# Substitutions in a minibinder against Halochromatium acyl carrier protein

The target is acyl carrier protein from Halochromatium.

Target sequence: MSSDLQCQQAVHELFRMIERMLSLRIDPSERDASVTFEPEDIDRIGLMVARLERLTGRLAPSDERSEFRRRHAALAKYLAVLQT

Starting binder sequence: SDDDDDAAFFFILLVLAKLVFKKLKKKSPKAAEKFVKENPEAIKSFDKLIKSLFEDDDEDEEEKFEKLRKFAKKHSKAFESLGKLVEKLLEEQ

All structures and binding outcomes here are computed predictions, not measurements.

## Mutant 1: D5Q

The binder receives D5Q, and the predicted outcome is essentially no change from the starting design, the current lead. Asp5, in the binder's first helix, hydrogen-bonds to target His12 and forms a salt bridge with target Arg16. Glutamine only rests against His12, so those polar contacts appear dispensable. Asp5 stays.

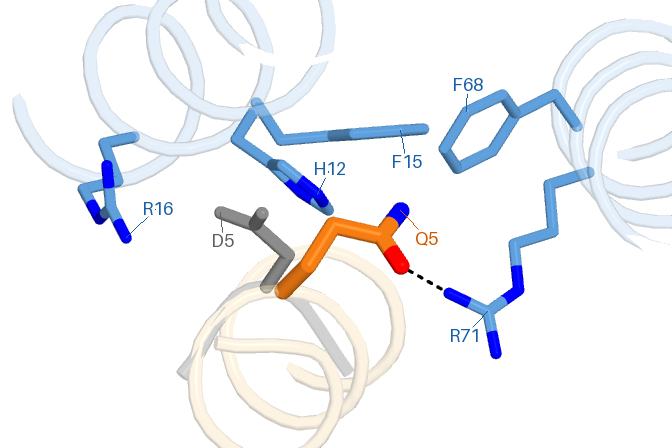
D5Q near target His12 and Arg16, with the old side chain gray, the new one orange and target residues blue. These views use one predicted model apiece and draw its polar contacts as dashes; the description keeps to bonds found in a majority of the models.

## Mutant 2: D47T

Modelling D47T suggests about the same binding as the current lead. Asp47, in the binder's third helix, lies against the similarly charged target Asp32. Threonine keeps the contact without the repulsion, but binder Lys51 loses a hydrogen bond to the backbone of target Arg31, perhaps offsetting any benefit. The substitution is dropped.

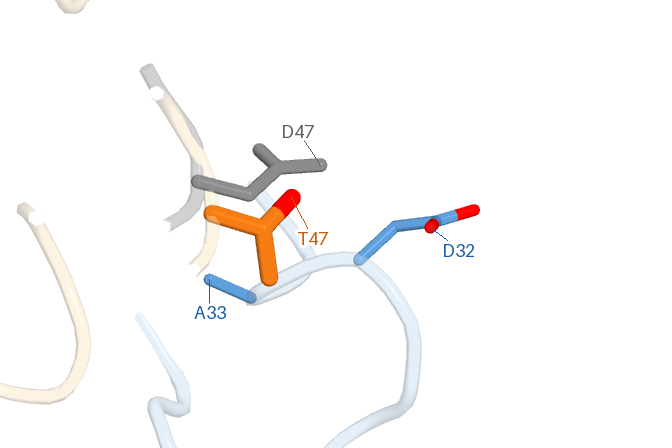
D47T beside target Asp32 and Ala33.

## Mutant 3: F11I and K27R

With F11I and K27R, predicted engagement with the target holds steady. Binder Phe11 covers target Glu19, Ser23 and Ile26, whereas the smaller isoleucine reaches only Glu19. Arginine at binder position 27 hydrogen-bonds to target Thr84, which lysine merely grazes. The effects may cancel, or both may be minor. Neither substitution is kept.

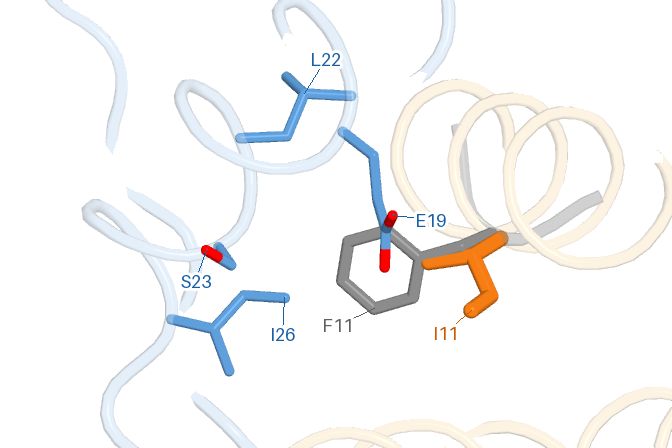
F11I with target Glu19, Leu22, Ser23 and Ile26.

## Mutant 4: L19F

The binder bearing L19F is predicted to underperform the current lead. Both side chains meet the hydrophobic target residues Val35, Phe37 and Leu82. With phenylalanine, however, binder Val15 loses contact with target Phe37, and binder Leu16 with target Leu75. The rigid ring may be too bulky to let its neighbours settle. Leu19 stays.

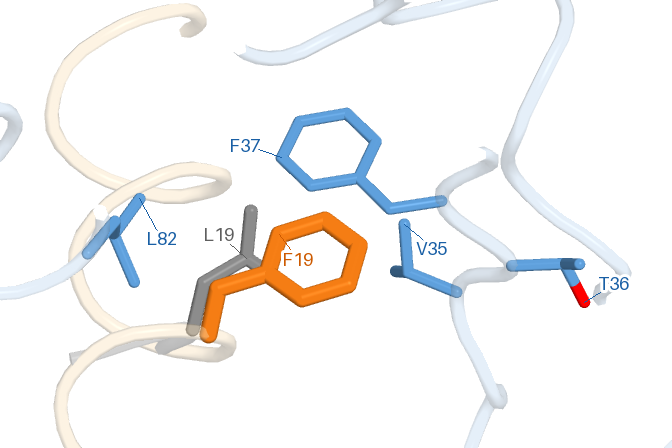
L19F among target Val35, Phe37 and Leu82.

## Mutant 5: K25L and G83D

The binder receives K25L and G83D, and the predicted outcome is an improvement. Binder position 25 has no lasting target contact as lysine or leucine. Gly83, in the binder's fourth helix, only brushes target Lys77 and Tyr78, while aspartate forms a salt bridge with the first and a hydrogen bond with the second. Binder Lys18 also gains a salt bridge to target Asp32.

The new carboxylate offers a plausible explanation, but neither substitution is tested alone. Both carry forward in the new lead.

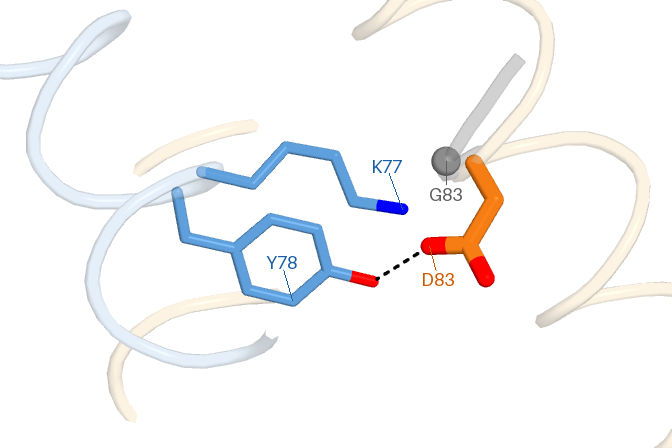
G83D beside target Lys77 and Tyr78.

## Mutant 6: L19F and F54M

Modelling L19F with F54M suggests poorer binding. Binder Phe19 keeps leucine's partners, and Met54, in the third helix, meets target Ser23, Ile26 and Pro28 just as phenylalanine does. Binder Leu16 again loses target Leu75, and binder Lys18 trades its salt bridge with target Asp32 for a backbone hydrogen bond. Given mutant 4, L19F is the likelier cause. Both are discarded.

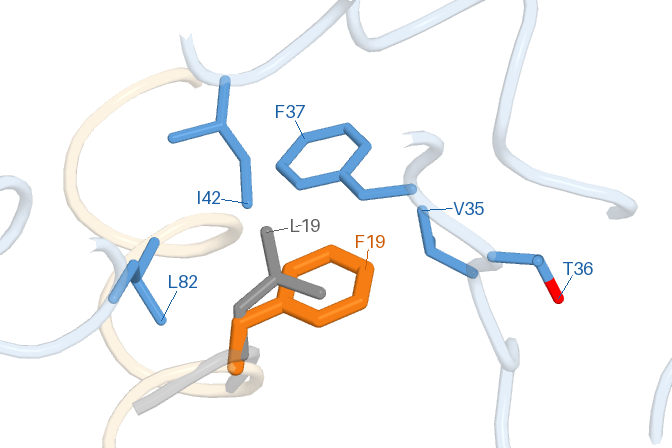
L19F with target Val35, Phe37, Ile42 and Leu82.

## Mutant 7: F9D and K23T

With F9D and K23T, predicted engagement falls sharply. Binder Phe9 lies against target Arg71 and Leu75. Aspartate forms salt bridges with target Arg70 and Arg71, but gives up Leu75 and approaches the negative target Glu67. Binder Asp5 and Asp6 lose their own salt bridges.

Binder Lys23 hydrogen-bonds to the backbone of target Val81, Leu82 and Thr84, whereas threonine only touches Val81. Either substitution could contribute, and the new salt bridges do not compensate. The current lead stands.

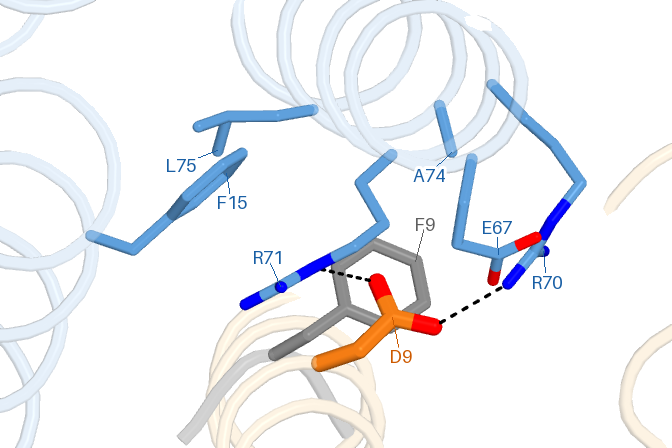
F9D with target Glu67, Arg70, Arg71 and Leu75.

## Mutant 8: A17Q

The binder bearing A17Q is predicted to perform much like the current lead. Binder Ala17 touches target Tyr78, and glutamine adds a hydrogen bond to it. Meanwhile, binder Leu16 loses contact with that tyrosine. An added hydrogen bond need not help, since polar groups must give up bonds to water to form it. Ala17 stays.

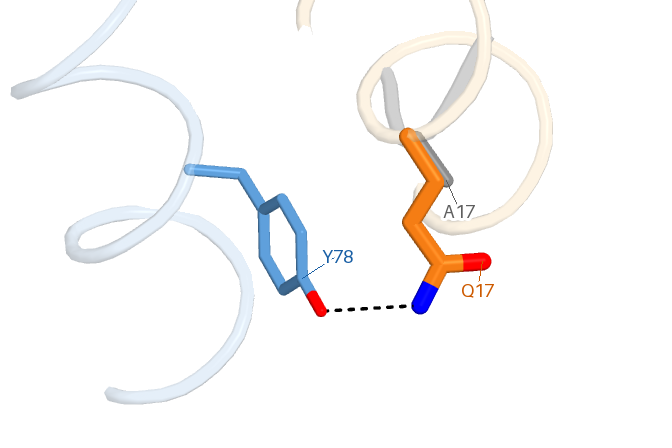
A17Q beside target Tyr78.

## Mutant 9: D6Y and A8K

The binder receives D6Y and A8K, and the predicted outcome is no real change. Tyrosine at binder position 6 replaces a salt bridge to target Arg71 with simple contact. Lysine at position 8 keeps alanine's contacts with target Phe15 and Glu19 and also reaches target Arg16, which loses its salt bridge to binder Asp5. Added surface contact may balance the lost charge pairs. Neither substitution is kept.

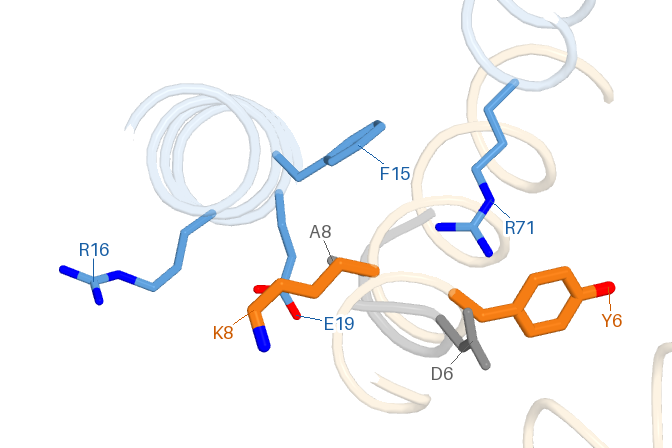
A8K and D6Y with target Phe15, Arg16, Glu19 and Arg71.

## Mutant 10: K23V

Modelling K23V suggests roughly unchanged binding. Valine touches target Val81 but cannot make binder Lys23's hydrogen bonds to the backbone at the target's C-terminus. Threonine loses the same bonds in mutant 7, so F9D now looks the likelier cause of that large decline, although valine and threonine are not equivalent. Lys23 stays.

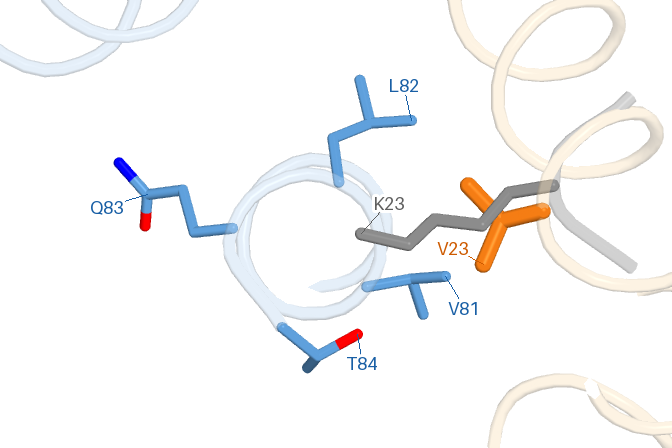
K23V near target Val81, Leu82 and Thr84.

## Mutant 11: D5S

With D5S, predicted engagement strengthens. Serine at binder position 5 gives up the salt bridge to target Arg16 but still touches and hydrogen-bonds to target His12. Binder Ala8 gains contact with Arg16. Glutamine loses both the bridge and the hydrogen bond without benefit, so the inference is that this site favors a small side chain able to bond to His12. D5S joins the current lead.

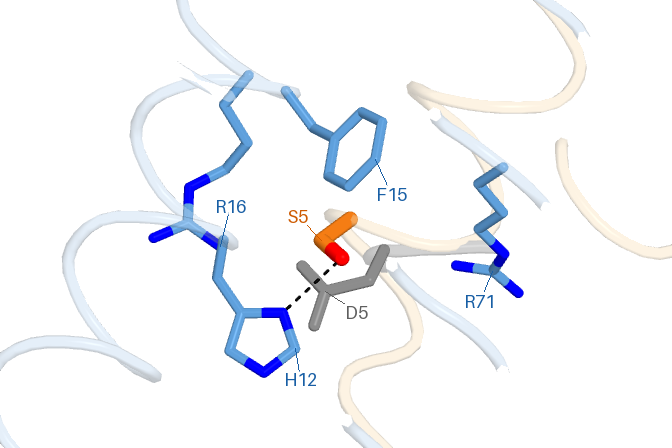
D5S with target His12, Phe15 and Arg16.

## Mutant 12: L16K and L82P

The binder bearing L16K and L82P is predicted to fall far short of the current lead. Binder Leu16 sits against target Leu75 and Tyr78, while binder Leu82 only skims Tyr78. The mutant cannot be placed reliably on the target, so its contacts are unknown. Lysine would bring charge to a hydrophobic surface, and proline could disrupt the binder's fourth helix. Either might be responsible, and both are discarded.

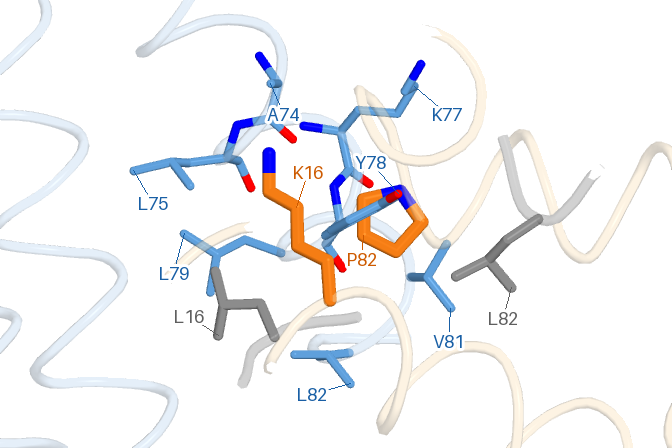
L16K and L82P, with the mutant laid onto the earlier design's pose, near target Leu75, Tyr78 and Val81.

## Mutant 13: L16F and F54V

The binder receives L16F and F54V, and the predicted outcome is an improvement. Phenylalanine at binder position 16 keeps leucine's contacts with target Leu75 and Tyr78 and extends to target Leu22 and Ile45. Valine at position 54, though smaller than phenylalanine, still meets target Ser23, Ile26 and Pro28. Binder Lys18 gains a hydrogen bond to target Ser34.

Fuller occupation of the hydrophobic pocket by Phe16 is a reasonable explanation, but its effect is not isolated from that of Val54. Both enter the current lead.

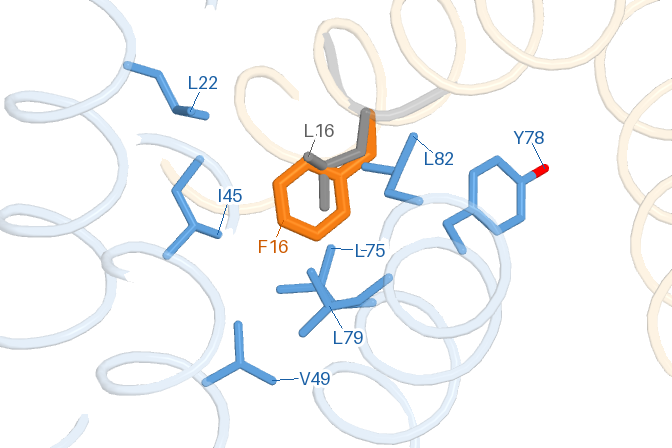
L16F among target Leu22, Ile45, Leu75 and Tyr78.

## Mutant 14: F9Y

Modelling F9Y suggests little difference in binding. Tyrosine at binder position 9 meets target Phe15, Arg71 and Leu75, as phenylalanine does, and its hydroxyl adds no hydrogen bond to the target. The shared ring probably does the work. Phe9 stays.

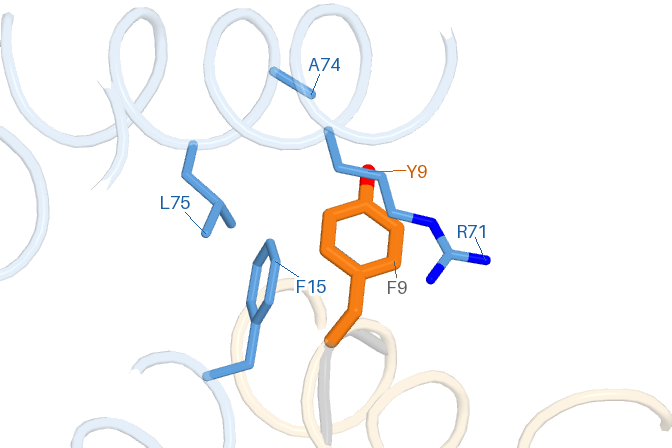
F9Y with target Phe15, Arg71 and Leu75.

## Mutant 15: D6E and F9Y

With D6E and F9Y, predicted engagement remains about level. Glutamate at binder position 6 preserves the salt bridge to target Arg71 and lies along that side chain, while binder Tyr9 additionally touches target Ala74. As F9Y alone makes little difference, the longer acid appears to add little either. Neither is kept.

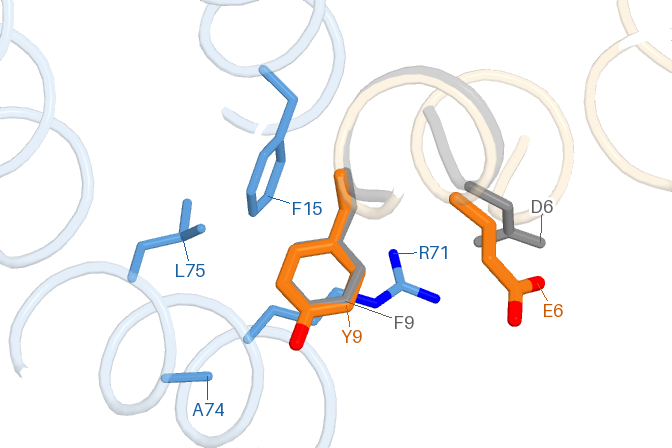
F9Y and D6E with target Phe15, Arg71, Ala74 and Leu75.

## Mutant 16: D4E and D47N

The binder bearing D4E and D47N is predicted to underperform the current lead. Glutamate at binder position 4 retains aspartate's salt bridge to target Arg16. Asparagine at position 47 removes the repulsion with target Asp32, but loses aspartate's contact and backbone hydrogen bond with target Ala33. Binder Val15 also loses target Ile26 and Phe37, and binder Lys18 its salt bridge to Asp32.

These losses may explain the decline, but D47T is tolerated in the starting design, and the cause cannot be assigned to one substitution. Both are dropped.

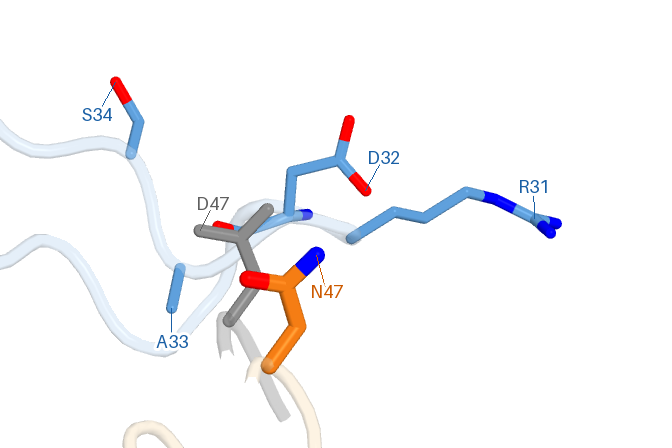
D47N beside target Arg31, Asp32, Ala33 and Ser34.

## The final design

The best design overall is mutant 13, carrying D5S, L16F, K25L, F54V and G83D. It is predicted to bind far better than the starting design, with a confidently modelled interface.

Final binder sequence: SDDDSDAAFFFILLVFAKLVFKKLLKKSPKAAEKFVKENPEAIKSFDKLIKSLVEDDDEDEEEKFEKLRKFAKKHSKAFESLDKLVEKLLEEQ

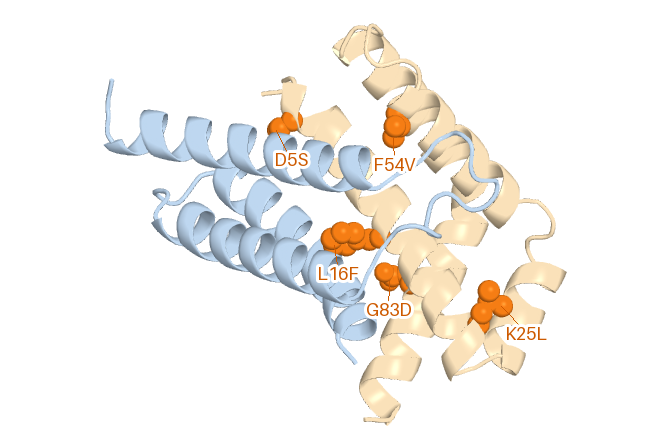
The final complex, with the target pale blue, the binder pale orange and side chains that differ from the start as orange spheres.

## What this target wants from a binder

The predictions favor a hydrophobic face on the binder's first helix. Phe9, Ile12, Val15, Phe16, Leu19 and Val20 cover a target surface that includes Phe15, Leu22, Phe37, Ile45, Leu75, Tyr78 and Leu82. Among the positions varied, 9 accepts phenylalanine or tyrosine, 16 accommodates phenylalanine, and 19 prefers leucine to that larger ring. In the third helix, valine at 54 suffices against target Ile26 and Pro28.

Around this core, the predictions favor serine at binder position 5 beside target His12. The best design also has aspartate at 83 opposite target Lys77, and Lys18 facing target Asp32, though neither contribution is isolated. Binder positions 6, 8, 11, 17 and 23 tolerate some variation.

The predictions argue against charge at binder positions 9 and 16 and proline in the fourth helix, with the caution that each appears only in a double mutant. Extra hydrogen bonds or relief of the repulsion at binder position 47 do not guarantee better predicted binding, so judge each substitution by what its neighbours gain or lose as well.